# A minibinder against the sheet of a Chloroflexota ester cyclase

A tryptophan marked the site on this ester cyclase from a Chloroflexota bacterium. It sat on a β-sheet, among small hydrophobic residues bordered by glutamates and arginines. Every structure and binding outcome here came from a computational model, and nothing was measured at the bench.

Target sequence: MSDLTSRNKALMRRVYEELWNQARASQAVEIFDRPQGVERFVSQFLSSFPDLQHTIEEMIAEDDRVAVRFSARGTHTGQWLHFAPTGLSIQYTGVTLARFARDKIIAHETWWDKAGLMEQIMGGKQ

Starting binder, 64 residues: EAFVFRGYGASPEEAEEAMRRLYRMYRKNRKGNPEKLERFKKHLIRILGADLPPETIKKIFKIK

Predicted starting complex, target first:
């Protein structure tokens, strides 16, 4: 594993461990090329699920990219979309693909099971 | 480029490109572990496959 891919994986771990799991969205300035949107999104999402915890299930790197398969668990205790808080335990999974330049994340795309989360909140787990 | 969180609803073209790239990266990094590969394929189909024709999915993973 190259020194570059090791640094990129370390930055990626900080996204989950610091921004999400420690609710430190302000750390986006140290990790992302364009941190303001990240900071706002993470803060807003955590207002709905303040105890949200991500687990990195797999992390792989190639060239200037890192991919993560993750799971997340939390409790629905704040307004999310049009859903008033339900108090339900929730979980979802996803995959992130991030691209790096100059020791920063310059692109970060996540595909996640939003429909599954909505189904849980509307009263059905599958 | 930006920070993007996609539930479902990516265009078929975007979903196909993402699936191809993610699977290629994963396969290269997980040679010799067929159980992890199969689990990852199923996960990609679950989160990206709703927007793709079954024939396209088969081509990406070479499923017969």
């Amino acid at each position: 594993m190259s020194d570059l891919t090791s640094r990129n994986k370390a930055l990626m771990r900080r996204v989950y461990e610091e921004l999400w799991n420690q609710a430190r969205a302000s750390q986006a300035v140290e990790i992302f090329d364009r941190p303001q949107g990240v900071e706002r999104f993470v803060s807003q999402f955590l207002s709905s699920f303040p105890d949200l915890q991500h687990t990195i299930e797999e992390m792989i790197a190639e060239d200037d990219r890192v991919a993560v398969r993750f799971s997340a668990r939390g409790t629905h205790t704040g307004q999310w979309l049009h859903f008033a808080p339900t108090g339900l335990s929730i979980q979802y999974t996803g995959v992130t693909l991030a691209r790096f330049a100059r020791d920063k994340i310059i692109a970060h795309e996540t595909w996640w099971d939003k429909a599954g989360l909505m189904e849980q909140i509307m009263g059905g787990k599958q | 480029e930006a920070f993007v969180f996609r539930g479902y609803g990516a265009s078929p073209e975007e979903a196909e490109e993402a699936m191809r790239r993610l699977y290629r990266m994963y396969r290269k990094n997980r040679k010799g572990n067929p159980e992890k590969l199969e689990r990852f394929k199923k996960h990609l189909i679950r989160i990206l496959g709703a927007d793709l024709p079954p024939e396209t999915i088969k081509k990406i993973f070479k499923i017969k």

The starting binder paired its first strand with the target strand running from H108 to W112. Binder F3 and F5 reached target aromatics including F41, while two binder helices covered the sheet from target W111, the tryptophan above, across to E58 and E62. Each variant was built on and compared with the template, meaning the best design up to that point. Swapped positions always refer to the binder.

## The paired strand and the face of the sheet

The first swap, V to I at position 4, made predicted binding much weaker. The valine had formed backbone hydrogen bonds with target H108 and T110 and rested against E109. With isoleucine, the model could not place the binder reliably, so no contacts explained why one extra methyl group cost so much.

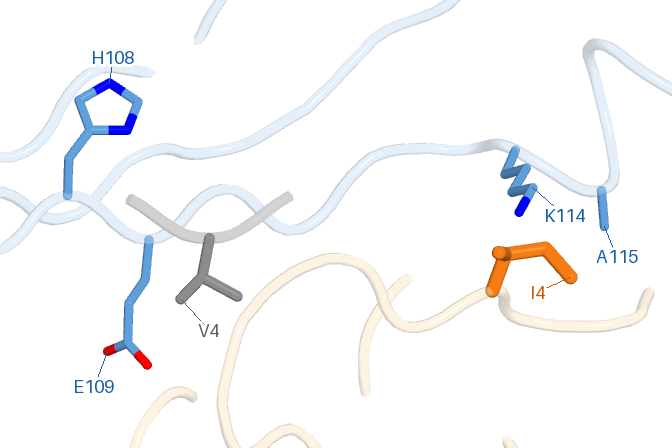
V to I at position 4, overlaid on the template's pose near target H108 and E109, with the old side chain gray, the new one orange and target residues blue. These views use one predicted model apiece and draw its polar contacts as dashes; the text goes by what most predictions agree on, which may be fewer bonds.

Y to W at position 26, K to R at 28 and F to R at 40 were together predicted to be harmful. The tryptophan kept target I60 but traded E58 for R69 and V95, and binder R28 preserved the salt bridge to target E62. Binder R40 left target R69 to pair with E58, while binder R30 lost that same partner, so one salt bridge seemed merely to replace another.

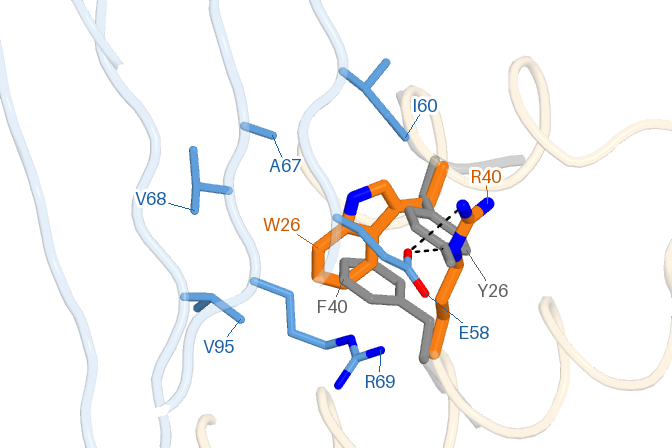
Y to W at position 26 and F to R at 40, with target E58, I60, R69 and V95.

With E to S at position 1, Y to N at 8 and L to K at 22, the modelled interaction got far weaker. No dependable complex emerged. Binder E1 had only grazed the target, but Y8 had hydrogen-bonded to target D113, and L22 had nestled among target V95, L97 and W111. A charge in that greasy patch was a plausible cause, though it was not tested alone.

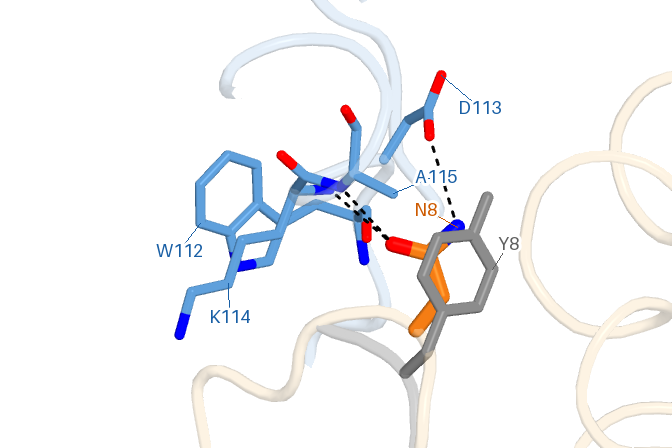
Y to N at position 8, beside target W112, D113, K114 and A115.

F to H at position 5, R to E at 21 and H to F at 43 made predicted binding stronger, and this variant became the template. Binder H5 stayed against target F41 and W112. Binder E21 formed a salt bridge with target R65, despite lying near the like-charged E62. At position 43, phenylalanine gave up a hydrogen bond to target T93 and covered R69, G94 and V95, a surface that may suit a flat nonpolar ring. The credit could not be divided among the swaps.

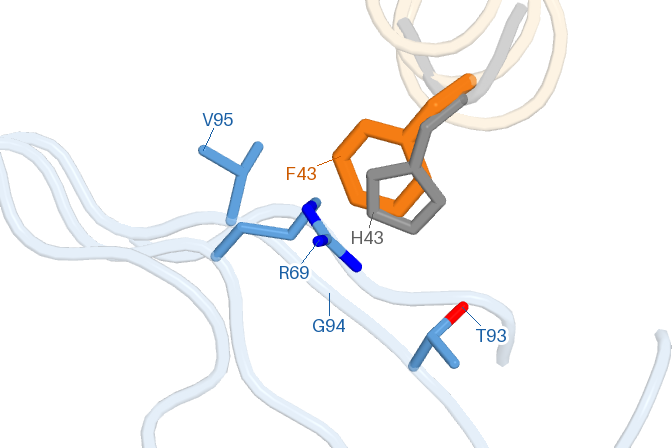
H to F at position 43, with target R69, T93, G94 and V95.

## The acidic rim and the register of the strand

On its own, R to H at position 30 was expected to help, and it was carried forward. In the template, the arginine had only brushed target E58 and I60, whereas histidine sat against E58 and hydrogen-bonded to it. The shorter side chain may have fitted that gap better. The whole binder also moved, however: its G7 now bonded to the backbone of target H108, and its F3 left H108 and met W112, so the gain need not have been local.

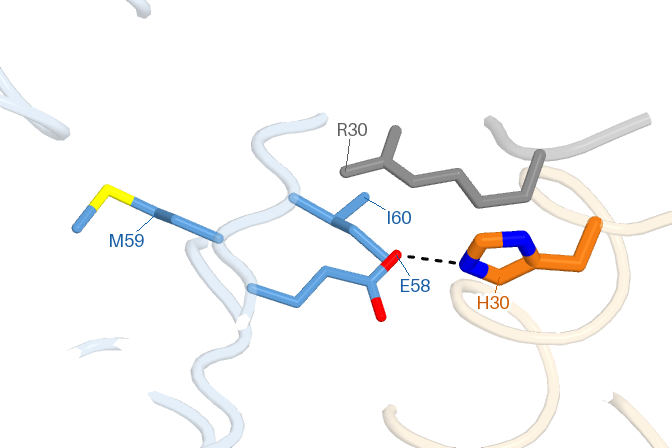
R to H at position 30, beside target E58, M59 and I60.

Next came H to F at position 5, N to A at 29 and H to R at 30, which left predicted binding much weaker. The binder docked differently, with its F5 against target W111 where H5 had bonded to the backbone of T110. Binder N29 and H30 had both hydrogen-bonded to target E58, and neither replacement did. Losing that polar anchor may have let the helix wander.

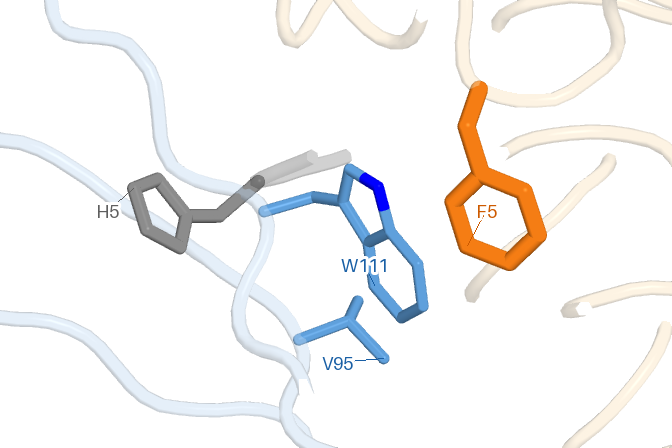
H to F at position 5, near target V95 and W111, with the old binder overlaid on the new pose.

The modelled interaction got stronger with V to I at position 4, Y to K at 8 and G to P at 9, giving a new template. The strand moved back toward its starting register. Binder V4 had drifted onto target W111, but I4 made backbone bonds with H108 and T110, and binder F3 again lay against target F32 and V38. Binder P9 met target W111, where glycine had made no lasting contact, while position 8 lost target R34 and only skimmed W111. The same isoleucine had been very harmful in the first prediction, so its effect apparently depended on the surrounding sequence.

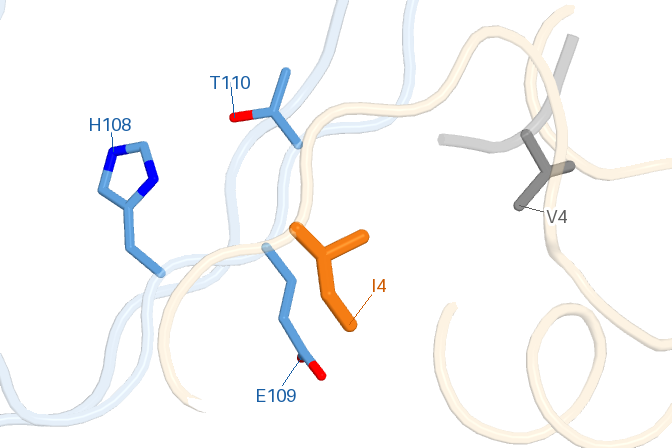
V to I at position 4, with target H108, E109 and T110 and the old binder overlaid on the new pose.

## Around target W111 and E109

A to L at position 2, A to K at 18 and M to I at 25 left predicted binding about the same, so the template stood. Binder L2 added a backbone bond to target I106. Binder K18 paired with target E109, but binder E14 lost its hold on W111. Isoleucine at 25 kept target I60 and touched E62, without methionine's reach to R65, V66 and A67. Gains and losses may have cancelled.

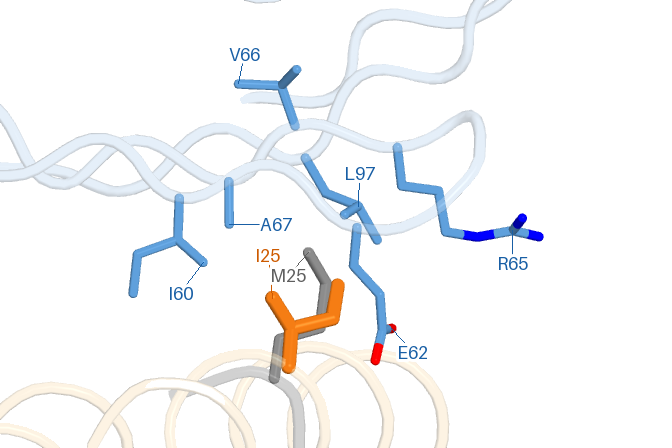
M to I at position 25, among target I60, E62, R65, V66, A67 and L97.

G to Y at position 7, P to Y at 9 and E to D at 14 were expected to hurt badly. The binder slid, and its Y7 took over target F32 and V38 from its own F3. Binder Y9 lay against target A107 and E109, away from proline's place on W111. The shorter D14 lost glutamate's hydrogen bond to target W111. New aromatic contacts seemed a poor exchange for the displaced strand.

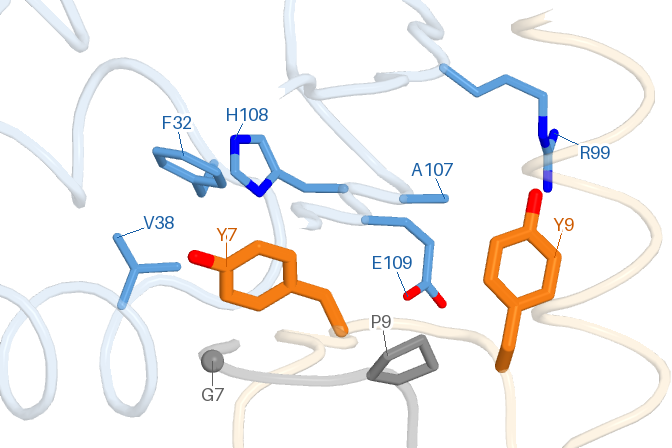
G to Y at position 7 and P to Y at 9, near target F32, V38, H108 and E109, with the old binder overlaid on the new pose.

Combining A to L at position 2, A to K at 18 and K to P at 31 was predicted to be harmless, though not helpful. Position 2 kept its backbone bond to target H108, and position 31 had no lasting target contact with either side chain. Binder K18 again paired with target E109 as binder E14 left W111.

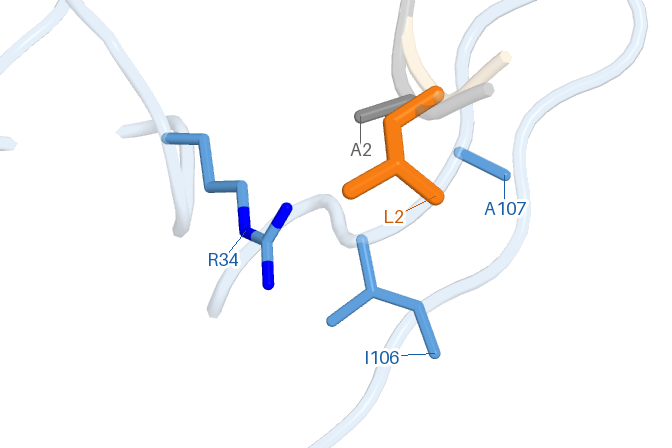
A to L at position 2, near target R34, I106 and A107.

Alone, A to K at position 18 made no real difference to predicted binding. Lysine kept alanine's contact with target W111 and added the salt bridge to E109. Once more binder E14 let go of target W111, ending up near the like-charged E109. The new salt bridge apparently came at the price of a neighbor's hydrogen bond.

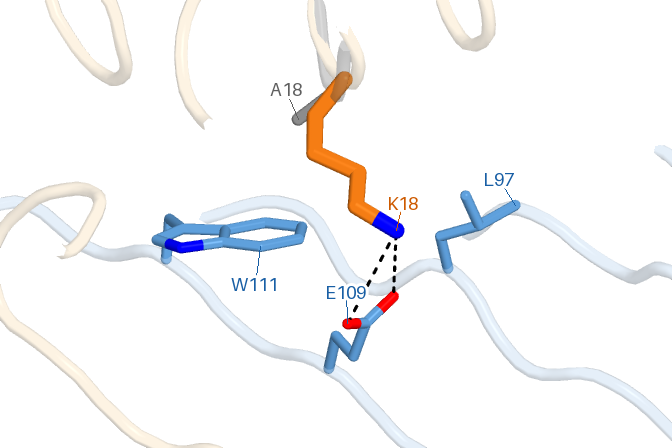
A to K at position 18, with target L97, E109 and W111.

## The aromatic pocket and the hydrophobic patch

Predicted binding was weaker after F to Y at position 3, I to L at 4 and F to P at 43. Tyrosine stayed with target F32, V38 and H108 but lost F41, perhaps because its hydroxyl suited the nonpolar pocket poorly. Leucine reproduced the contacts of isoleucine. Proline kept target R69 but no longer covered G94 and V95.

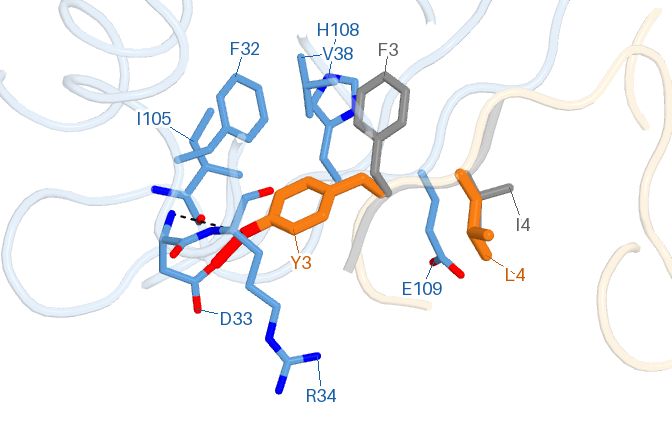
F to Y at position 3 and I to L at 4, with target F32, V38, H108 and E109.

F to L at position 3, Y to H at 26 and F to E at 43 were also predicted to be harmful. Leucine fell out of the pocket formed by target F32, V38 and F41, and binder A2 lost its backbone bond to target H108. Binder H26 retained the hydrogen bond to target E58. Binder E43 bonded to target T93 but gave up the surface phenylalanine had covered. Less buried nonpolar area was a likely cost.

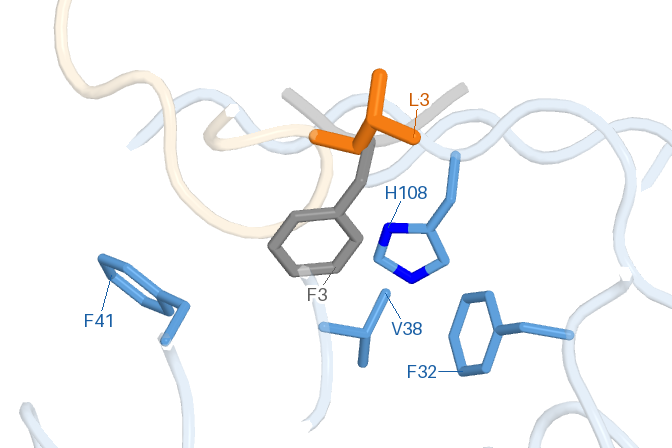
F to L at position 3, with target F32, V38, F41 and H108.

The variant with R to L at position 6, E to A at 21 and L to K at 22 had far weaker predicted binding. The binder moved, and its L6 touched target F41 in place of the backbone bonds to T110 and W112. Alanine at 21 lost the salt bridge to target R65. Binder K22 paired with target E109 but left V95. Both variants carrying this lysine fared very poorly in the model, consistent with a need for a nonpolar residue there.

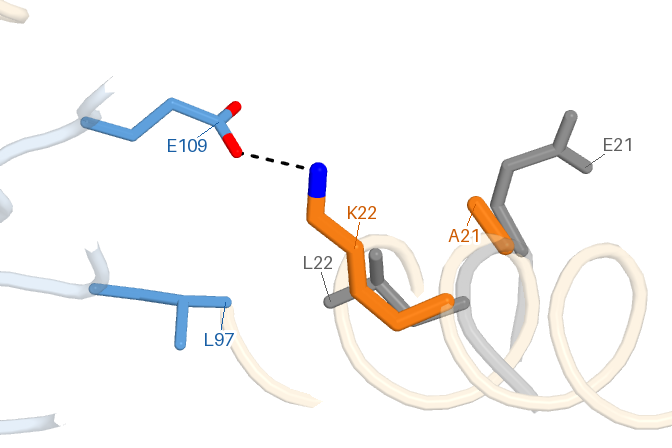
L to K at position 22 and E to A at 21, near target L97 and E109, with the old binder overlaid on the new pose.

G to D at position 7, E to I at 14 and M to L at 25 weakened the modelled interaction greatly. Position 7 stayed at the fringe, near target K114. Isoleucine at 14 could not supply the hydrogen bond to target W111, and leucine at 25 touched only E62, abandoning methionine's broad footprint. Binder A2 and I4 also lost their backbone bonds to target H108, suggesting that the strand had loosened.

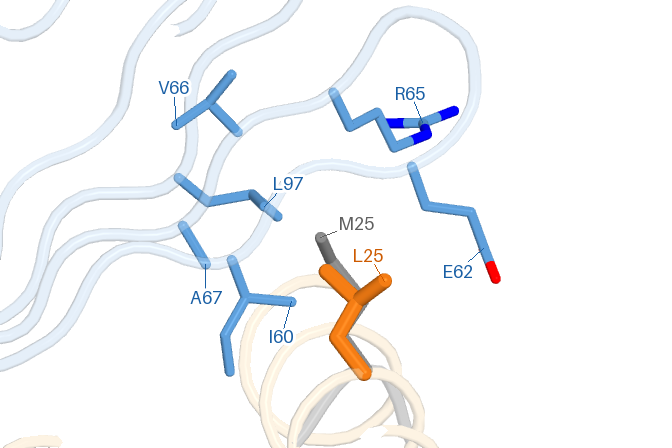
M to L at position 25, among target I60, E62, R65, V66, A67 and L97.

A lone swap of L to I at position 22 was predicted to be harmless, with no gain to carry forward. Isoleucine sat against target V95 and L97 as leucine had. Nonpolar character seemed to matter more here than where the side chain branched.

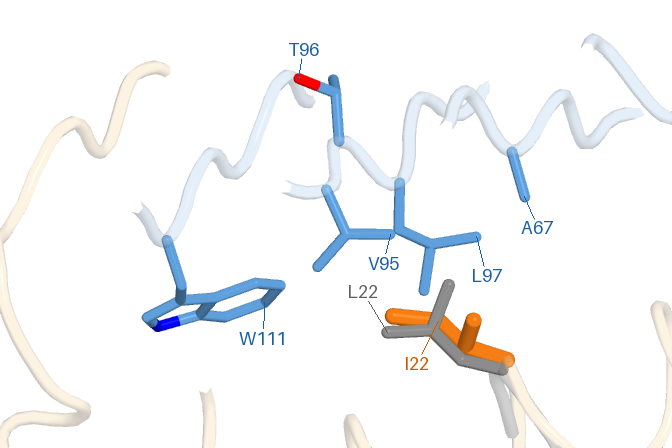
L to I at position 22, with target A67, V95, L97 and W111.

## The tip of the strand and the first helix

Together, A to T at position 2, F to I at 3 and N to D at 29 were expected to hurt. The strand appeared to slip by one residue. Binder I3 took over position 2's backbone bond to target H108, while binder I4 turned toward target V38 and F41 and lost its bond to T110. Binder D29 still touched target I60. The phenylalanine may have been holding the strand in register.

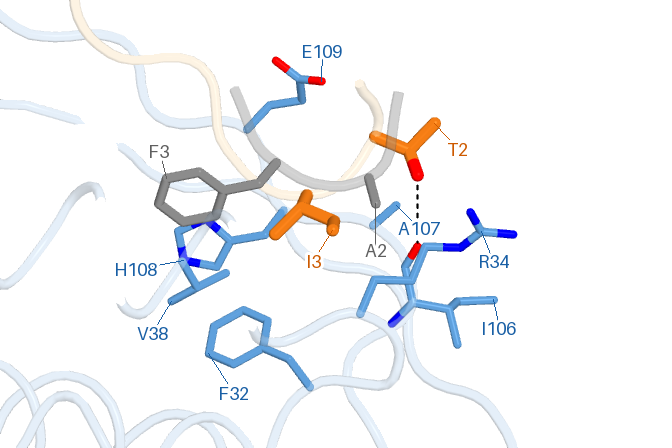
F to I at position 3 and A to T at 2, near target F32, V38, I106 and H108.

Predicted binding was essentially unchanged by A to L at position 2 alone. Both residues bonded to target H108 through the backbone, which probably explained why the size of the side chain mattered little.

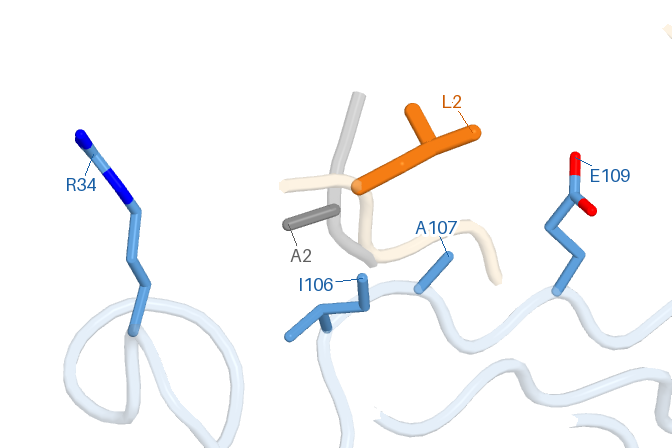
A to L at position 2, with target R34, I106, A107 and E109.

With F to L at position 3, M to Q at 25 and K to Q at 28, the modelled interaction got much weaker. Leucine made no lasting contact in phenylalanine's pocket, and binder A2 and I4 lost their bonds to target H108. The polar Q25 only skimmed target I60 and A67, and the neutral Q28 could not keep lysine's salt bridge to target E62. Both the strand and the helix thus seemed to lose their grip.

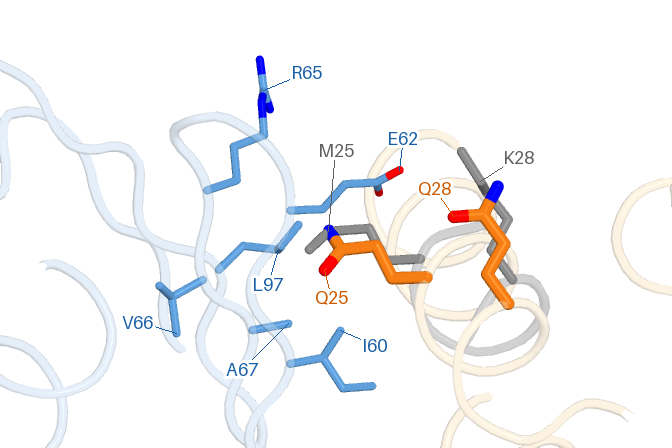
M to Q at position 25 and K to Q at 28, near target I60, E62, R65 and A67.

## What the site favored

The best design overall was the template formed by the swaps at positions 4, 8 and 9. It carried I4, H5, K8, P9, E21, H30 and F43. Its predicted binding was much stronger than that of the starting binder, and its interface was modelled with confidence.

Final binder: EAFIHRGKPASPEEAEEAMRELYRMYRKNHKGNPEKLERFKKFLIRILGADLPPETIKKIFKIK

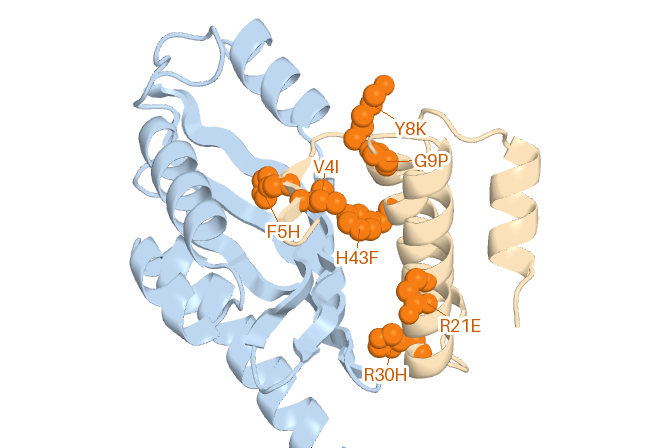
The final complex, with the target pale blue, the binder pale orange and side chains that differ from the start shown as orange spheres.

The predictions favored a binder strand whose positions 2, 4 and 6 paired with the backbone of target H108, T110 and W112. Phenylalanine at position 3 filled the pocket of target F32, V38 and F41. Every variant replacing it was predicted to bind more weakly, although each carried other swaps too.

Across the sheet, the predictions favored nonpolar cover: leucine or isoleucine at 22 over target V95 and L97, methionine at 25 over I60 and A67 (with isoleucine tolerated in one combination), and phenylalanine at 43 over G94 and V95. Binder P9, E14, A18, I47 and L48 surrounded target W111. At the rim, binder Y26 and H30 donated hydrogen bonds to target E58, binder R24 and K28 paired with target E62, and binder E21 paired with target R65.

The changes to avoid, judging from variants with several swaps, were a charge at 22, a polar residue at 25, loss of the ring at 43, and substitutions that pulled the strand off target H108. A larger side chain at 2 or an added salt bridge at 18 brought no predicted gain.